# A minibinder on the surface of a YlxR family protein

The surface covered by the binder, on a YlxR family protein from Glycomyces, ran from a pair of strands across adjoining loops to a helix. It mixed nonpolar side chains with several acidic ones. The 76-residue binder lay against it with a four-stranded sheet and a long loop.

Target sequence: MGSQRDAAVVRTCVGCRRRASASELLRVVVQRIEGSQNLLVPDPHRRLSGRGAHVHHDSNCLDQAVRKRAFTRALRIEGTVDVAAVRTLVESESAERPTPAHEKQVWTE

Starting binder: QFYRIQKVGNREIARELSFMKNEREAKRKAKEKVKKFRKQGFKIEKIIIQPPPYSAKRRPGMSYYYLILATKKLNQ

Backbone model:
């Protein structure tokens, strides 16, 4: 009769490792720059090409991912991973407590 | 509006994220800011213009955002 609806896409949050609908997670991709630097780029509407990783819109999950170097592993990249743009977007969705700019450890895996 | 420059090794990495009323305004403002970054010697690495995440609480004037990632190599 009618076609079955597509099942919701399920992904694993690289921070907390729990499964969730892709629509509940923030997709991130990498922009490479010279000097073995990698900038993490938010892709909330899944419009960017390339390998992606997923994380909850939550500072705790982002922090867990950074501590575990989960983005480096999930994105299969070499060099440093700068998460500042992603953290900025995630924090703009909540209490708006910007991370101080001089804390480089928080911004790099 | 969030703006941050960070020195990493021999580079400065600049990030600017700002929420805009709509896509047209986000594109217009991003184009303006790209010109300013280029005049300051930055190479534009990425420009993103998208709506905020669906889970985000919406506020007036926050229907789109632009994100500019730009880098500048420092003289040594």
């Amino acid at each position: 009769m009618g076609s079955q609806r597509d099942a919701a896409v399920v992904r694993t949050c690289v921070g907390c490792r729990r499964r969730a609908s892709a629509s509940e997670l923030l997709r991130v991709v990498v922009q490479r720059i010279e000097g073995s630097q990698n900038l993490l780029v938010p892709d909330p509407h899944r419009r960017l090409s390339g390998r992606g990783a997923h994380v909850h819109h939550d500072s705790n999950c982002l922090d867990q991912a950074v501590r575990k170097r989960a983005f480096t592993r999930a994105l299969r990249i070499e060099g440093t991973v700068d998460v500042a743009a992603v953290r900025t977007l995630v924090e703009s969705e909540s209490a708006e407590r910007p991370t101080p700019a001089h804390e480089k450890q928080v911004w790099t895996e | 509006q969030f703006y941050r420059i960070q020195k990493v090794g021999n580079r400065e990495i600049a990030r600017e994220l700002s929420f805009m009323k709509n896509e047209r305004e986000a594109k217009r403002k991003a184009k303006e800011k790209v010109k300013k970054f280029r005049k300051q010697g930055f190479k534009i690495e990425k420009i993103i213009i998208q709506p905020p995440p669906y889970s985000a609480k919406r506020r007036p004037g926050m229907s789109y955002y632009y994100l500019i990632l730009a880098t500048k190599k420092l003289n040594q």

All structures here were modeled, and every statement about binding is a prediction drawn from those models, with nothing measured. Each step altered the parent sequence, meaning the best binder found up to that point, and was compared with it.

## The long loop and its flanking strands

The first step was Pro51His, and the prediction was that binding went down. The binder's Pro51, at the start of the long loop, had rested against target His45 and hydrogen-bonded to it through the backbone. Histidine kept both contacts and added a hydrogen bond, while binder Arg15 lost touch with target Ala85. Proline's rigidity may have been worth more than the extra bond.

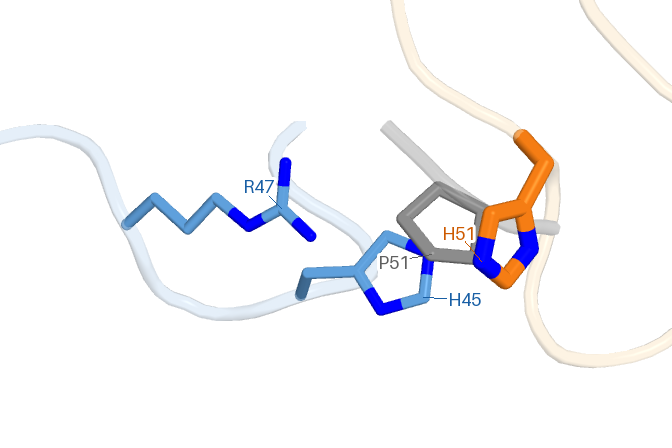
Pro51His near target His45 and Arg47, with the old side chain gray, the new one orange and target residues blue. These views use one predicted model apiece and draw its polar contacts as dashes; the description keeps to bonds found in a majority of the models.

Together, Arg59Glu and Tyr65Asn greatly decreased the binder's predicted affinity. Arg59, in the loop, had only grazed target Glu96, whereas Tyr65, on the fourth strand, had covered target Pro44 and Leu89. The variant could not be placed reliably on the target. Repulsion between acids and loss of the aromatic ring were both plausible causes.

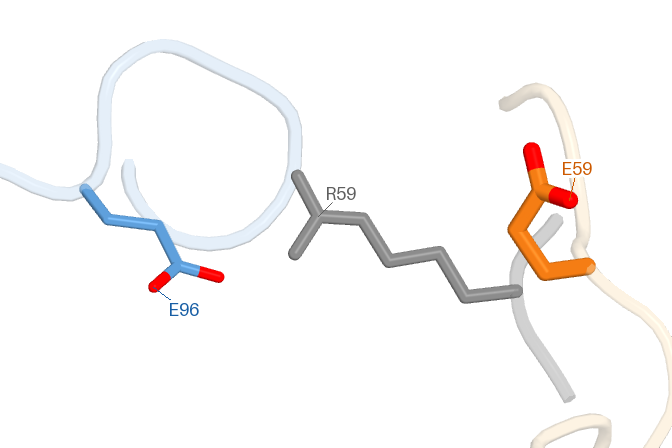
Arg59Glu near target Glu96, with the variant laid onto the earlier pose.

With Arg15Gln and Ala56Arg, affinity was expected to rise. On the second strand, Arg15 had formed a salt bridge with target Asp82 and touched Ala84 and Ala85. Glutamine instead hydrogen-bonded to Asp82 and met target Leu39, while binder Arg4 took over the salt bridge. In the loop, Ala56 had touched target Glu93, but arginine found no lasting partner. Neither change could be credited alone, and both entered the parent sequence.

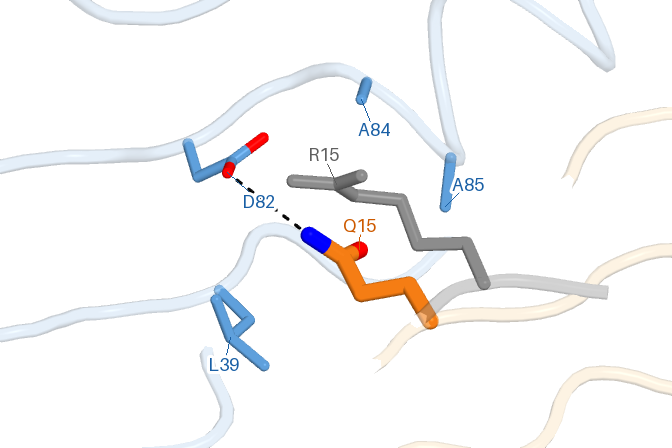
Arg15Gln among target Leu39, Asp82, Ala84 and Ala85.

Gln50Ile appeared to leave the modeled affinity higher. Gln50, on the third strand, had lain against target His45 and Arg47. In a shifted pose, isoleucine met target Pro42, Pro44 and Leu89, and the backbone of binder Ile49 gained a hydrogen bond to His45. A branched hydrocarbon evidently suited this nonpolar patch, and the change was carried forward.

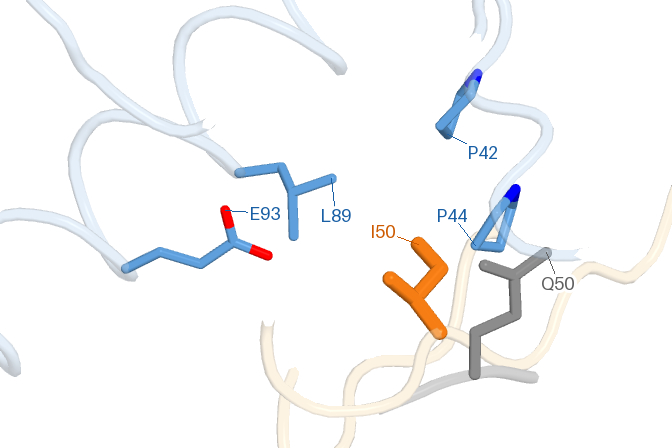
Gln50Ile beside target Pro42, Pro44, Leu89 and Glu93, with the old binder laid onto the new pose.

## The second strand

Gln15Leu brought a large regression from the parent sequence in predicted binding. Glutamine had hydrogen-bonded to target Asp82, and with leucine the model found no dependable arrangement of the two proteins. Since arginine and glutamine had both been accommodated, this position beside a carboxylate probably needed a polar side chain.

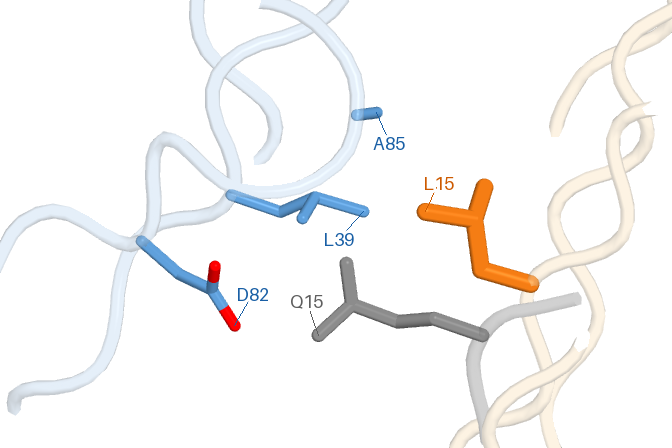
Gln15Leu near target Leu39, Asp82 and Ala85.

For Ile13Tyr with Pro53Gly, the computed verdict was that binding fell sharply. Tyrosine preserved Ile13's contact with target Ile33 and added a hydrogen bond to the backbone of target Glu34. In the loop, Pro53 had nestled against target His57 and Glu93, but glycine only brushed His57. Lost contact and a looser loop may have been responsible, although the bulkier tyrosine could not be excluded.

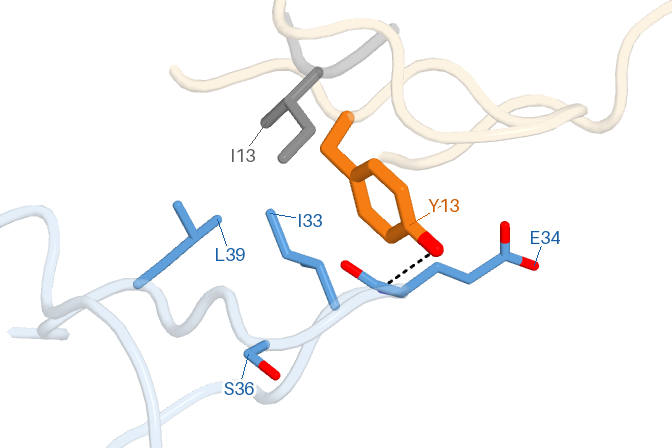
Ile13Tyr near target Ile33, Glu34, Ser36 and Leu39.

## Around the target's prolines and histidines

Within the binder's third strand, Ile48Thr greatly reduced predicted affinity. Isoleucine had leaned on target Pro44, whereas the smaller, more polar threonine scarcely reached target Pro42. New contacts elsewhere, including a hydrogen bond from binder Tyr65 to target Glu96, did not compensate. The close nonpolar fit against Pro44 seemed to matter.

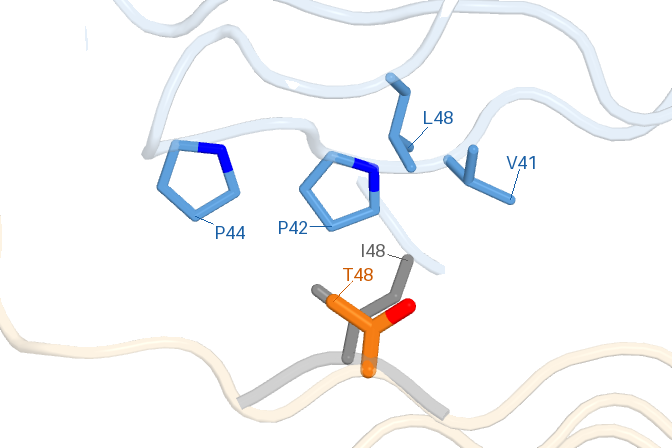
Ile48Thr among target Val41, Pro42, Pro44 and Leu48.

When the binder carried Pro53Tyr, its affinity was expected to hold about steady. Tyrosine kept proline's contact with target His57 and gave up the one with Glu93, while binder Tyr65 gained a hydrogen bond to target Glu96. One ring could apparently replace another against the histidine, but the parent sequence kept its proline.

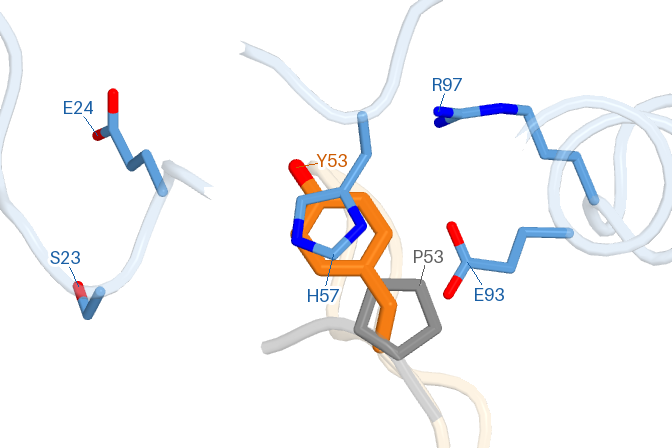
Pro53Tyr near target His57, Glu93 and Arg97.

Arg11Gln combined with Ile50Val seemed to leave predicted affinity far lower. Arg11, on the second strand, had formed a salt bridge with target Glu34, which glutamine hardly reached. Valine, one carbon shorter than isoleucine, kept target Pro44 and met His45 but lost Pro42 and Leu89. The pose shifted, and binder Leu17 also left Leu89. Poorer filling of the nonpolar patch was a plausible cause, though the two changes were not separated.

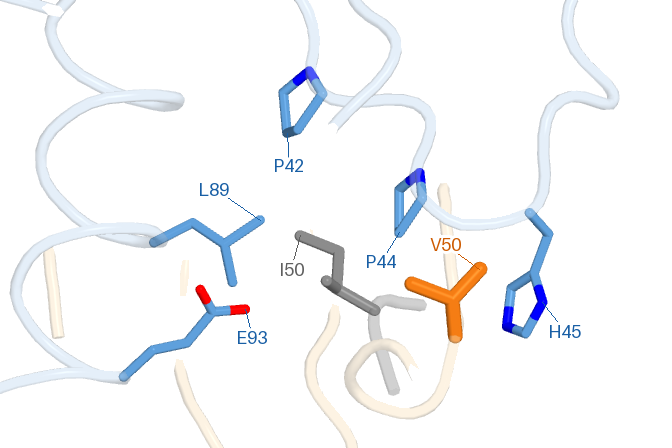
Ile50Val near target Pro42, Pro44, His45, Leu89 and Glu93.

## The central sheet and the target's helix

The pair Lys33Arg and Tyr65Phe marked a regression in modeled binding. Position 33, in the binder's helix, had no persistent target contact with either side chain. Phenylalanine sat against target Leu89 and Ser92 just as tyrosine had. The contacts therefore did not explain the decline.

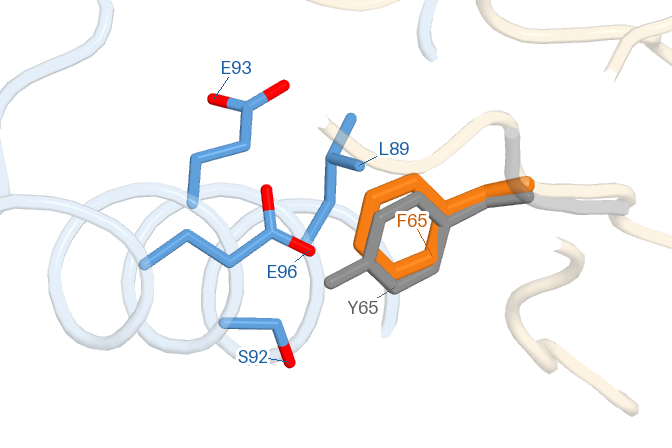
Tyr65Phe beside target Leu89, Ser92, Glu93 and Glu96.

The prediction for Ile48Leu was that binding dropped steeply. The binder's new leucine touched the target's own Leu48 and abandoned the contact that isoleucine had made with target Pro44. Because the two side chains are equal in size and similarly nonpolar, shape was the likely difference. Leucine, like threonine, had missed Pro44.

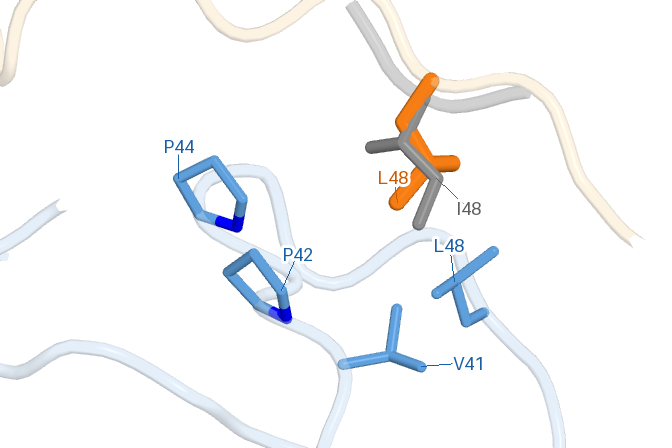
Binder Ile48Leu among target Val41, Pro42, Pro44 and Leu48.

Introduced together, Val8Ile and Tyr65Gln sharply decreased computed affinity. On the first strand, isoleucine retained valine's contact with target Gln37 and added Ile33. Glutamine replaced the tyrosine's broad contact with target Leu89 and Ser92 by a hydrogen bond to Ser92. That may have been a poor exchange on a partly nonpolar helix face, although position 65 was never changed alone.

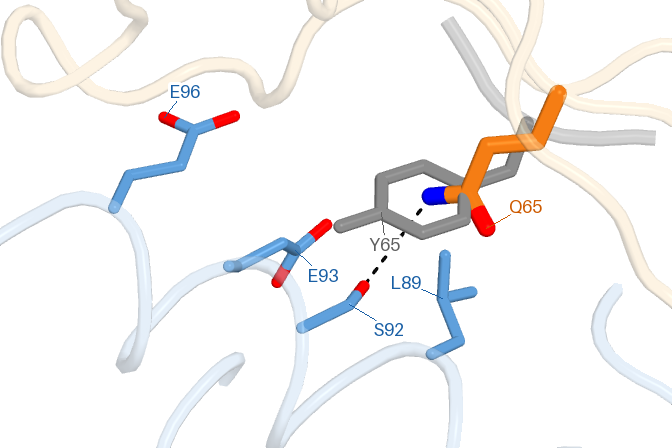
Tyr65Gln beside target Leu89, Ser92, Glu93 and Glu96.

## The first strand and the rim

With Gln1Gly and Gln6Phe in the first strand, affinity was predicted to stay about level. Gln1 had skimmed target Ser92, and glycine made no regular contact. Gln6 had lightly touched target Gln37 and Asp82, while phenylalanine just reached Leu39. Both positions appeared peripheral, and neither change was kept. Binder Gln15 also lost its hydrogen bond to Asp82, suggesting that this bond was itself dispensable.

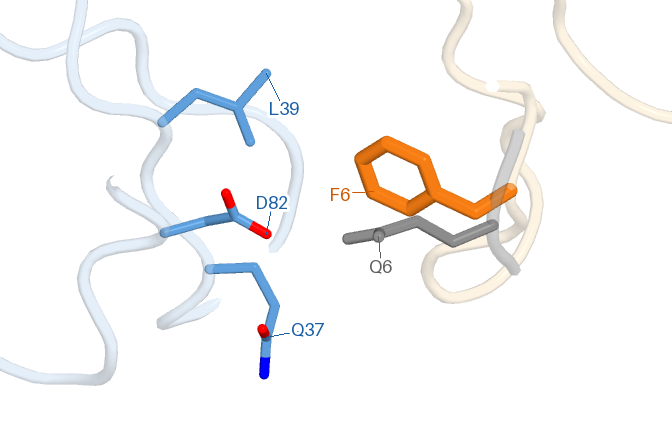
Gln6Phe near target Gln37, Leu39 and Asp82.

Gln1Met with Arg4Leu left the modeled affinity much lower, and the variant had no trustworthy placement on the target. Gln1 had been marginal, and its replacement had been tolerated in the previous step. Arg4, however, had supplied the salt bridge to target Asp82, which leucine could not form. Loss of that charge pair was the likelier cause, though methionine could have contributed.

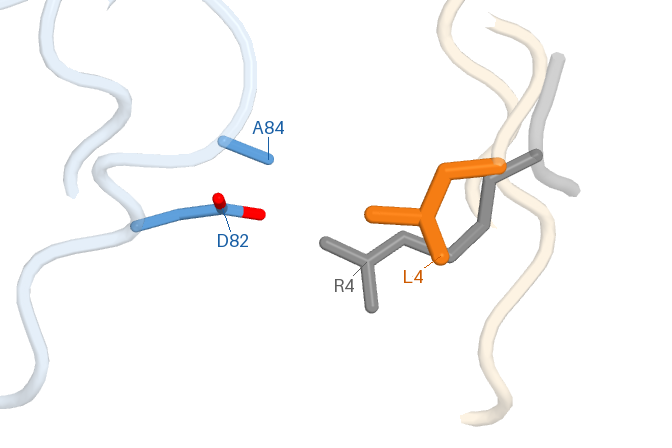
Arg4Leu near target Asp82 and Ala84.

Pro53Ile was a large setback in predicted binding relative to the parent sequence. Yet isoleucine touched target His57 and Glu93 as proline had, and binder Tyr65 gained a hydrogen bond to target Glu96. The contacts gave no explanation. Since tyrosine had been tolerated, one possibility was that branching close to the backbone suited this loop poorly.

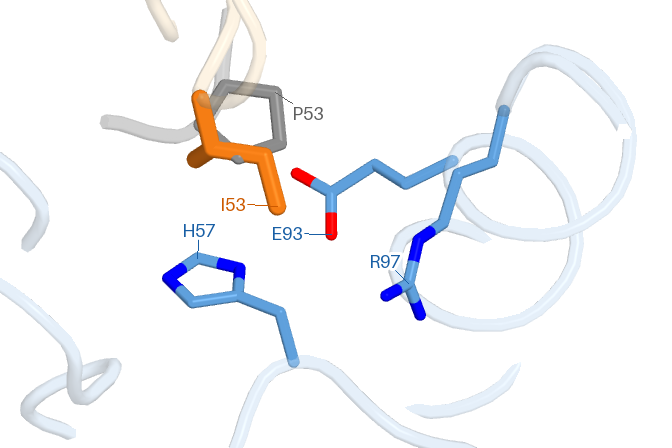
Pro53Ile near target His57, Glu93 and Arg97.

For Glu45Asn, on the third strand, the model's call was that binding went down. Glutamate had been at the fringe of target Gln31, and asparagine made similarly faint contact with Gln31 and Ile33. Further along the strand, binder Ile49 lost its backbone hydrogen bond to target His45. The cost may thus have been indirect, through the seating of the strand.

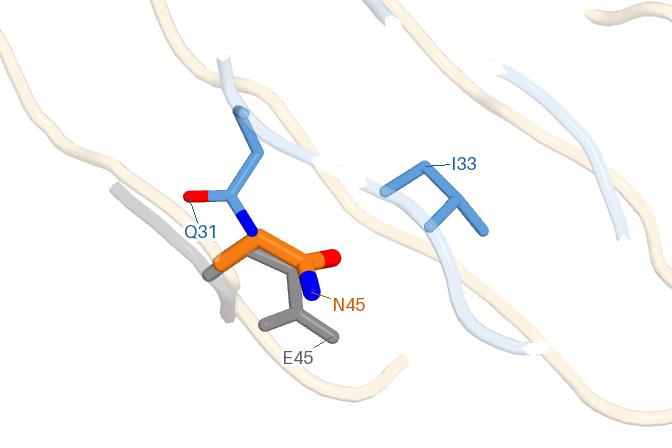
Glu45Asn near target Gln31 and Ile33.

In the binder's second strand, Arg11Lys did not appreciably alter predicted affinity. Arginine's contact and salt bridge with target Glu34 gave way to a hydrogen bond between lysine and the backbone of target Ile33. The salt bridge therefore seemed replaceable, at least with another positive side chain. The parent sequence retained arginine.

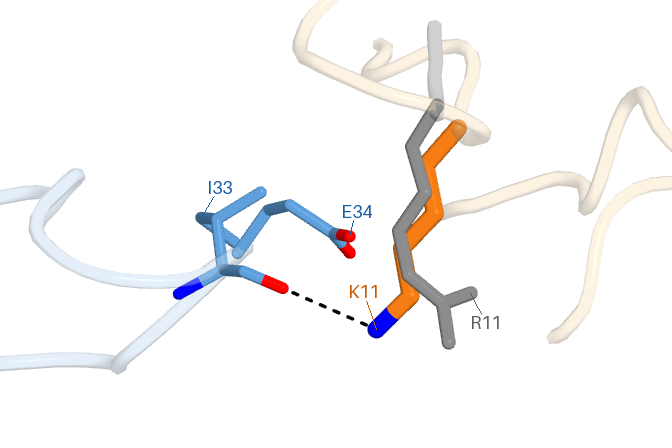
Arg11Lys near target Ile33 and Glu34.

## The interface as a whole

The best design carried Arg15Gln, Gln50Ile and Ala56Arg. It was predicted to bind far better than the starting binder, and its interface was modeled with confidence.

Final binder: QFYRIQKVGNREIAQELSFMKNEREAKRKAKEKVKKFRKQGFKIEKIIIIPPPYSRKRRPGMSYYYLILATKKLNQ

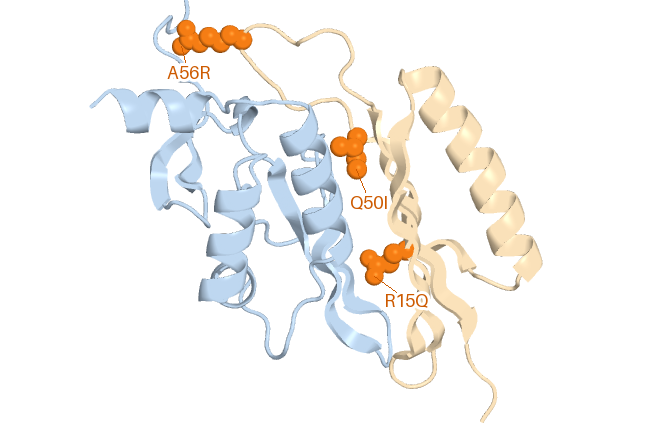
The final complex, with the target pale blue, the binder pale orange and side chains that differ from the start as orange spheres.

The predictions favored a closely fitted nonpolar center, with binder Ile50 against target Pro42, Pro44 and Leu89, and binder Ile48 against Pro44. Threonine and leucine at 48 were both costly, as was a pair of changes that included valine at 50. Binder Phe2, Leu17 and Tyr65 covered the target's helix. The first two were never varied, and every variant that replaced Tyr65 fared worse, always alongside a second change.

Around that center, the models favored polar partners for target Asp82, with arginine at binder position 4 and glutamine at 15, and disfavored variants placing leucine at either. The binder's loop was best served by proline at 51 rather than histidine, and by proline or tyrosine at 53 rather than isoleucine. At the rim, position 11 accepted arginine or lysine, and glutamate was preferred to asparagine at 45. Trading a well-fitted side chain for one more hydrogen bond was generally a move to avoid.